Side-chain changes in a minibinder against an FMN-binding protein

The target is a pyridoxamine 5'-phosphate oxidase-related FMN-binding protein from Actinomycetes. Its site consists mainly of the N-terminal stretch and the helix that follows, and the binder is a helical protein of 92 residues.

Target sequence: MKLDSAGLQVLFPQECMALLATAPIGRIVFTDRALPAVQPVNFVLDGTDIVIRTTVGSKLAAATRRTIVAFEADDFDPQGRTGWSVTVVGHARAVDDPQEAARLAGLPLMPWAPGERDHFIVIEAEQVSGRRITGS

Starting binder: SKEIIKKIAKKIMKENGAEEEFEEFEKEAEEYIGGDSEDDDFSLVLSLLYFMSQVVDKKSKLEFLKKVLKEIPFSKNDIKILKKFARKTFNR

Structure prediction before any mutation:
């Protein structure tokens, strides 16, 4: 069992990605006008990439063009006393290529609102880390 | 139970021409999942389901989970999570 300096179980990166995929909501952490910002988003995995569907011209889309971001999801069950947290760090990019956008539109990811123009943000998972909190 | 899970996975990966990929997965997984606890079994199965989504077809991944659930006792909540994940990644 691999432990960090605080004694928490360090998760296998493959498990981190699998756990991330089970979460209904994730949080993108980015820089907005020199301040940290955190926004909850719907997402899916495309292989090892995190795909977010949003609208053209959104503040999120503008703030995440070719920038380093973090993405976090967690789940804590006080009844089962089991918890985990997964963080991904990597470059976010807007999807401008029409062929790529068409492929991503086939993923099971709900748009924020019906009829809105699709816009995709991809986060490349460059650093993946996670921790488990095991209840007693 | 780790060895049972690995045996089932190895057979399915071999049948899909992915035995070398499984051996690489096994080496890496040992650094993180070294025990035989119920939590270690869950971690291993979930990791394998994610890995298999990249290298084998949907039918083979579901076969793996079905065989594991026959051999390894998991809590009802863990079974629900494993099945939810397996279904979510099978949209093709």
């Amino acid at each position: 069992m691999k432990l960090d300096s605080a004694g928490l179980q360090v998760l296998f990166p493959q498990e981190c990605m699998a756990l991330l995929a089970t979460a209904p909501i994730g949080r993108i952490v980015f820089t907005d006008r020199a301040l940290p910002a955190v926004q909850p988003v719907n997402f899916v995995l495309d292989g090892t990439d995190i795909v977010i569907r949003t609208t053209v011209g959104s503040k999120l889309a503008a703030a995440t063009r070719r920038t380093i971001v973090a993405f976090e999801a967690d789940d804590f069950d006080p009844q089962g006393r089991t918890g985990w947290s997964v963080t991904v760090v990597g470059h976010a990019r807007a999807v401008d290529d029409p062929q790529e956008a068409a492929r991503l539109a086939g993923l099971p990811l709900m748009p924020w609102a019906p009829g809105e123009r699709d816009h995709f943000i991809v986060i490349e998972a460059e650093q993946v880390s996670g921790r488990r909190i095991t209840g007693s | 139970s780790k060895e049972i899970i690995k045996k089932i996975a190895k057979k399915i990966m071999k049948e899909n021409g992915a035995e070398e990929e499984f051996e690489e997965f096994e080496k890496e997984a040992e650094e993180y999942i070294g025990g035989d606890s119920e939590d270690d079994d869950f971690s291993l199965v979930l990791s394998l389901l994610y890995f298999m989504s990249q290298v084998v077809d949907k039918k083979s991944k579901l076969e793996f989970l079905k065989k594991v659930l026959k051999e390894i006792p998991f809590s009802k909540n863990d079974i629900k999570i494993l099945k939810k994940f397996a279904r979510k990644t099978f949209n093709r």

At the start, the binder's F25, E28, A29, Y32 and I33 gather around the target's F12. The binder's third helix lies along the target helix from Q14 to L19, and its fifth helix meets the target's A18 and A21. Every structure and outcome here is a prediction, with no measured affinity behind it. Each candidate makes changes to the best binder so far, called the reference, and is compared with it.

In which direction does L82I, at a fifth-helix leucine with no lasting target contact, push binding? Sharply upward in the prediction, and this candidate becomes the reference. I82 has no lasting contact either, but the binder's L46 now meets the target's E15, and its K84 rests against the target's T22 and hydrogen-bonds to that backbone. The branched isoleucine may act indirectly, by adjusting how the fifth helix sits.

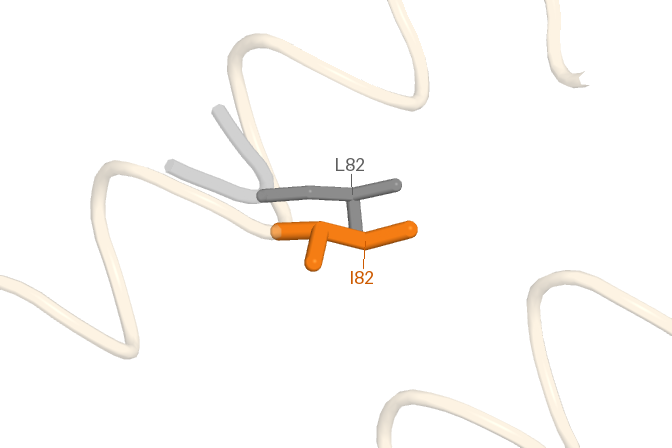
L82I is shown with the old side chain in gray and the new in orange; target residues, blue in these close-ups, are too distant to appear here. Throughout, dashed lines are the polar contacts of just the one model drawn; the text follows the consensus of the predictions, so the two can differ.

Will the target be bound less tightly after F85L, which removes a fifth-helix ring lying against the target's A18 and A21? No, about equally tightly by prediction, so the reference stays. L85 touches the target's A18 and T22, while the binder's Y50 gains a hydrogen bond to the target backbone and its K88 loses one. An aromatic ring appears unnecessary here.

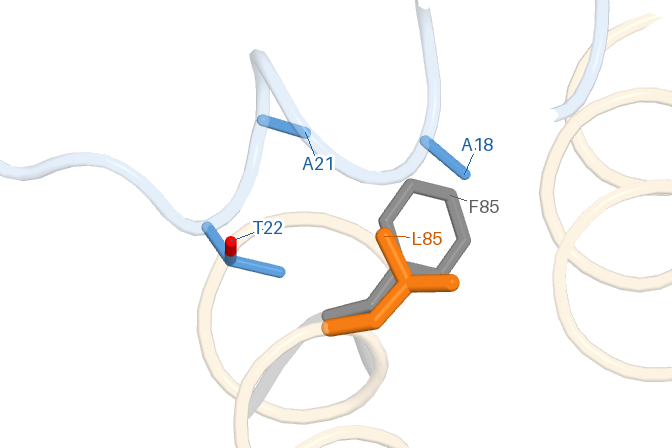
F85L is shown beside the target's A18, A21 and T22.

The binder's Y32 lies across the target's K2 and V10 through P13, its S43 hydrogen-bonds to the target's E15, and its R92 bonds to the backbone of the target's L45. Should Y32F/S43N/R92K be avoided? Yes, predicted binding drops steeply, and the changes are discarded. No reliable bound arrangement emerges, so contacts cannot say which of these seemingly mild changes is responsible.

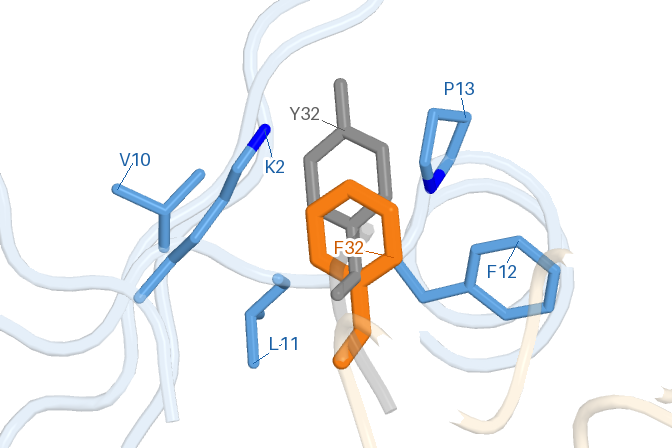
Y32F is shown with the target's K2, V10, L11, F12 and P13.

Which way does F85V move binding, with valine replacing the ring on the target's A18 and A21? Upward, as modelled, and it joins L82I in the reference. V85 touches only the target's A18, while the binder's Y50 and Q54 reach the target's G47 and its K88 settles against A21. A compact side chain probably lets the neighboring helices seat better. The new hydrogen bond from Y50 cannot be the whole reason, since it also appears with leucine.

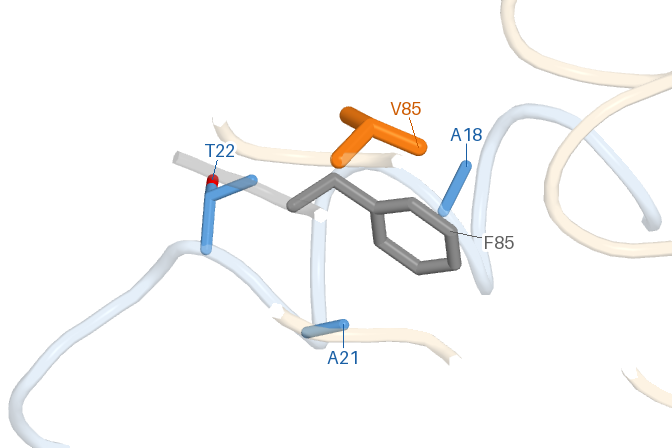
F85V is shown with the target's A18, A21 and T22.

Does the hold on the target loosen after L46E, at a third-helix leucine that touches the target's E15 and L19? Yes, it is predicted to loosen greatly, and leucine stays. The candidate cannot be placed on the target with confidence. A likely reason is that glutamate gives up nonpolar packing while bringing a negative charge close to the target's E15.

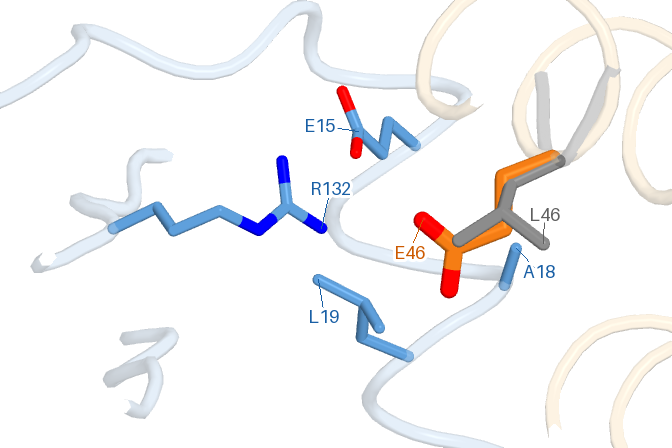
L46E is overlaid on the reference pose near the target's E15, A18, L19 and R132.

Is V85M, which lengthens the side chain resting on the target's A18, a change to avoid? Yes, computed binding drops, and valine is retained. M85 reaches both A18 and T22 on the target, so wider contact does not ensure a better design. The long, flexible methionine may be harder to accommodate between the helices.

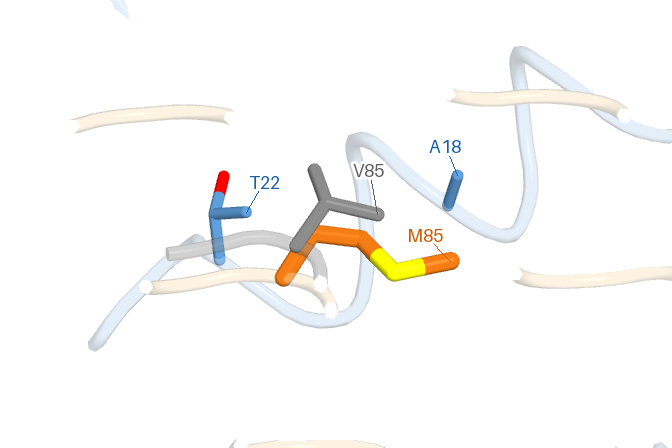
V85M is shown next to the target's A18 and T22.

In which direction does F42Y push binding, given that this third-helix phenylalanine leans on the target's R132? Essentially nowhere; predicted binding stays put, and so does the reference. Y42 leans on the target's R81 instead, and exchanging one arginine for another against an aromatic ring may be an even trade.

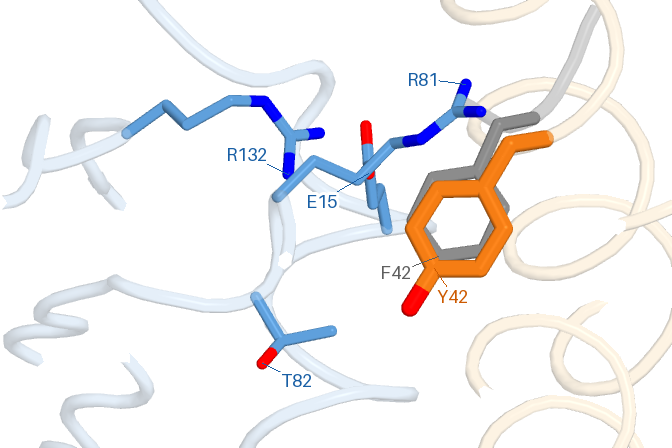
F42Y is shown among the target's E15, R81, T82 and R132.

Will the target be bound less tightly after D40F, which removes an aspartate hydrogen-bonded to the backbone of the target's M1? No, about equally tightly in the model, and the change is not adopted. F40 lies against that same methionine, so nonpolar contact plausibly makes up for the missing bond.

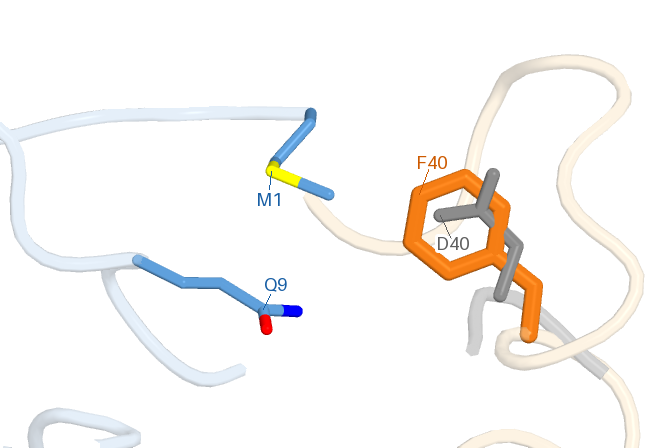
D40F is shown with the target's M1 and Q9.

The binder's E28, F42 and V85 touch the target's F12, R132 and A18, respectively. Should E28R/F42R/V85W be avoided? Yes, expected binding falls far below the reference, which stands. Without a dependable complex, the cause is uncertain. Tryptophan may crowd a spot that suits valine, and R42 may repel the target's R132, but neither change is tested alone.

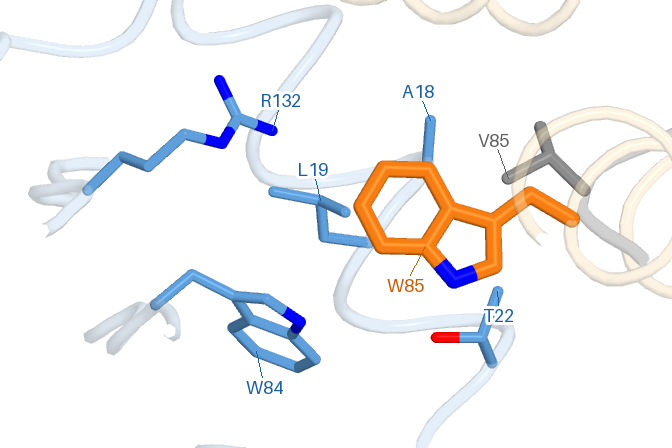
V85W is overlaid on the reference pose beside the target's A18, L19, T22, W84 and R132.

In the reference, Y32 covers the target's K2 and V10 through P13 and pairs backbones with K2. The binder's D39 touches the target's M1, and its S43 hydrogen-bonds to the target's Q9, E15 and R132. Where does Y32F/D39Y/S43T send binding? Far downward, by prediction, so nothing carries forward. F32 loses the target's K2, Y39 finds no lasting partner, and T43 keeps only the target's E15. The binder's E28 and I33 also leave the target's F12. New salt bridges to the target's R81 apparently fail to compensate, though the blame cannot be divided among the changes.

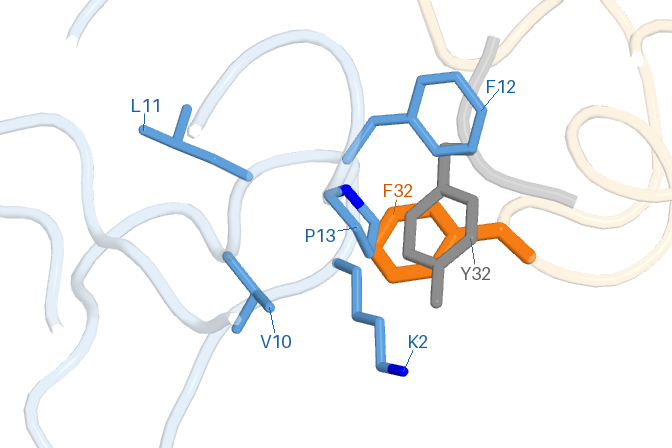
Y32F is shown with the target's K2 and V10 through P13, with the earlier binder overlaid on the new pose.

The binder's D40 bonds to the target's M1 backbone, its S43 to the target's Q9, E15 and R132, and its F51 touches the target's Q14. Is the target held less tightly after D40E/S43D/F51M? No, the computed hold is about the same, and the reference is unchanged. E40 keeps the backbone bond, while M51 only grazes the target's Q14. D43 still bonds to the target's Q9 and forms a salt bridge with R132, but sits near the negatively charged E15. Attraction and repulsion may roughly cancel.

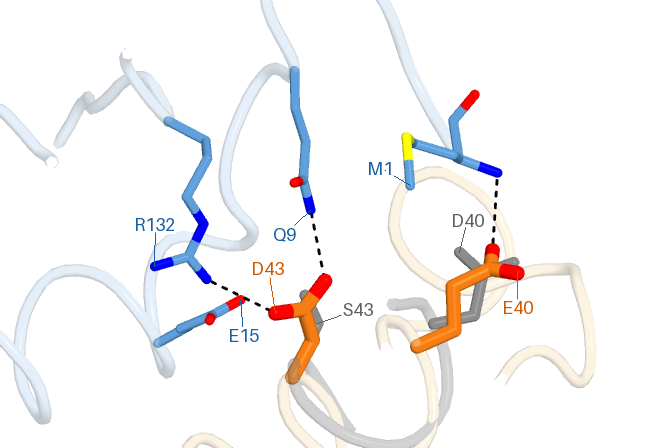
S43D and D40E are shown with the target's M1, Q9, E15 and R132.

The binder's F25 meets the target's F12 and Q14, and its L46 meets E15 and L19. Its Y50 covers the target's Q14, M17 and A18 and bonds to the G47 backbone. Is F25Y/L46G/Y50I best avoided? Yes, modelled binding drops heavily, and the candidate is set aside. Y25 keeps the same partners, but G46 merely brushes the target's A18, and I50 retains only M17 and A18. Thinner packing along the target helix is a plausible cause, and glycine may also destabilize the binder's own helix.

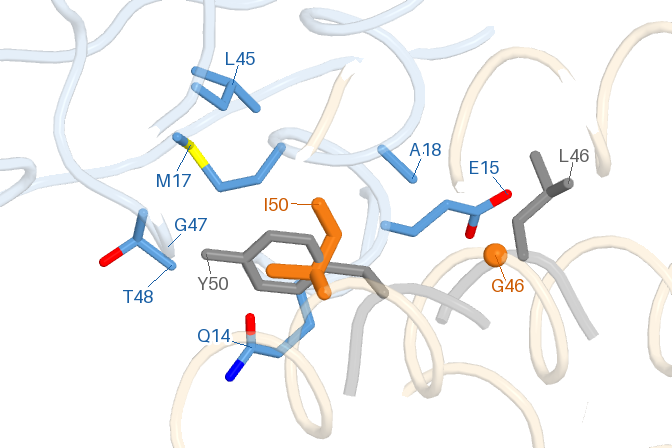
Y50I and L46G are shown with the target's Q14, E15, M17, A18, L45, G47 and T48.

The binder's S47 nestles against the target's F12, Q14 and E15 and hydrogen-bonds to the E15 backbone. Its Q54 touches the target's G47, while its N91 has no lasting contact. In which direction does S47I/Q54D/N91K push binding? Steeply downward in the prediction, leaving the reference in place. I47 still touches the target's F12 and E15 but lacks the hydrogen bond, and neither D54 nor K91 engages the target steadily. The binder's Y32 and I33 lose the target's P13 and F12, respectively. Extra bulk at position 47 may pry the surfaces apart, although this candidate does not isolate it.

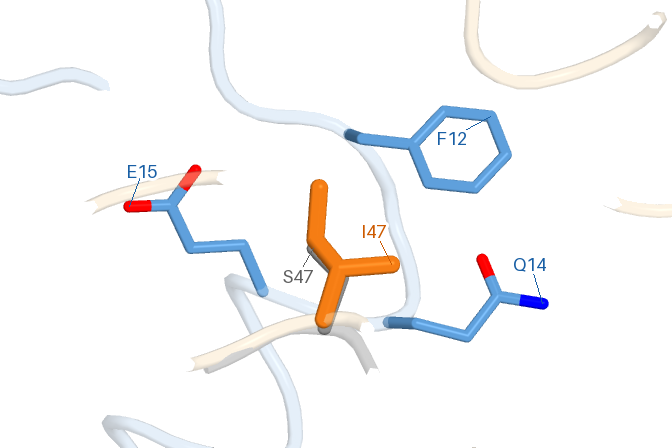
S47I is shown against the target's F12, Q14 and E15.

Will binding be weaker after S47Y alone, replacing that same serine beside the target's F12, Q14 and E15? Yes, it is predicted to be much weaker, and serine stays. Y47 touches only the target's Q14, and the binder's F25 and E28 come away from the target's F12, even as salt bridges form to R132. As with isoleucine, the likely problem is a large side chain in a space suited to a small hydrogen-bonding one.

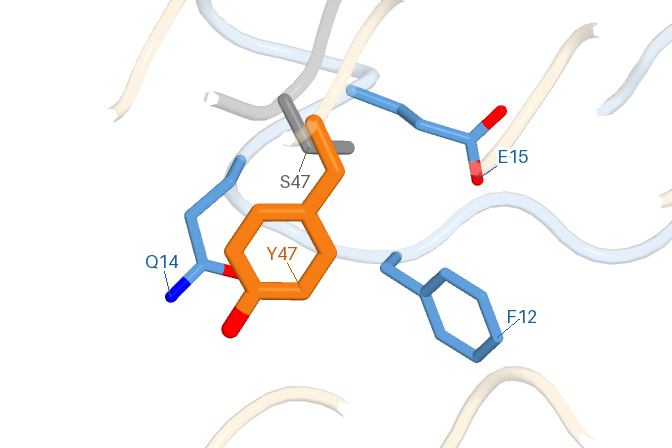
S47Y is shown against the target's F12, Q14 and E15.

The binder's loop residue G34 has no lasting contact, its S43 bonds to the target's Q9, E15 and R132, and its V85 rests on the target's A18. Should G34Q/S43N/V85L be avoided? Yes, computed binding falls sharply, and none of it is kept. Q34 gains a bond to the target's M1 backbone, and L85 touches the target's A18 and T22. N43 lies against the target's E15 but bonds only to R132. The reduced polar network and the larger residue at 85 could both contribute.

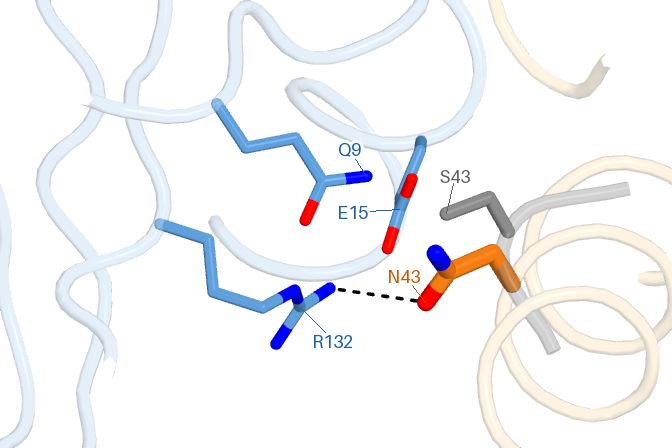
S43N is shown with the target's Q9, E15 and R132.

The binder's G34 and D78 make no lasting target contact, while its Y50 covers the target's Q14, M17 and A18 and bonds to the G47 backbone. Which way does G34Y/Y50F/D78N push binding? Upward, as predicted, and all three changes enter the reference. Y34 lies against the target's M1 and K2 and bonds to the M1 backbone. F50 gives up the hydroxyl's bond but keeps the ring's partners and adds the target's T48, while N78 still has no lasting contact. Added packing at the target's N-terminus may explain the gain, but no single change can be credited.

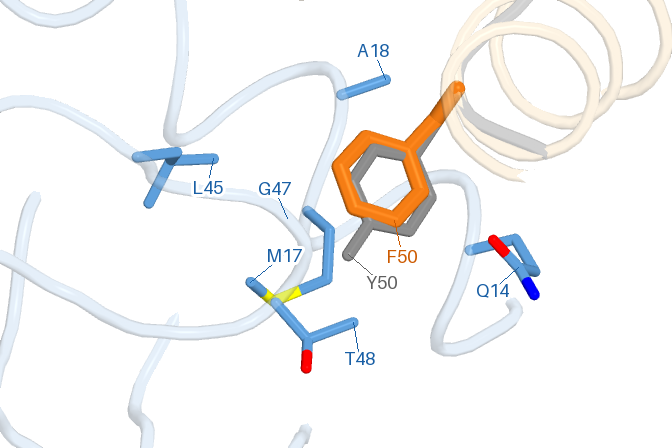
Y50F is shown with the target's Q14, M17, A18, L45, G47 and T48.

The best design overall carries G34Y/Y50F/D78N/L82I/F85V. It is predicted to bind far better than the start, with a confidently modelled interface.

Final binder: SKEIIKKIAKKIMKENGAEEEFEEFEKEAEEYIYGDSEDDDFSLVLSLLFFMSQVVDKKSKLEFLKKVLKEIPFSKNNIKIIKKVARKTFNR

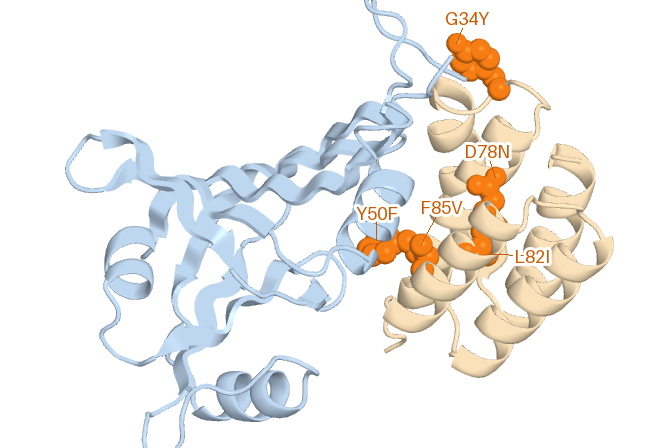
The final complex is shown with the target in pale blue, the binder in pale orange and the side chains that differ from the start as orange spheres.

What does this target want from a binder? The predictions favor a largely nonpolar cradle around the target's F12, built from binder positions 25, 28, 29, 32 and 33. Along the binder's third helix, they favor a small hydrogen-bonding serine at 47, leucine at 46 and an aromatic ring at 50, which needs no hydroxyl. Serine at 43 suits the target's Q9, E15 and R132, with aspartate tolerated, and tyrosine at 34 suits its N-terminus. The evidence for 32, 34, 43 and 50 comes only from combined changes. In the fifth helix, isoleucine at 82 and a compact valine at 85 each improve predicted binding, while positions 40 and 42 in the third allow some variety.

The predictions most clearly disfavor bulk at binder position 47 and a negative charge at 46, and they also count against a long side chain at 85. Combinations that loosen the cradle around the target's F12 fare poorly in the models, even when they gain salt bridges elsewhere.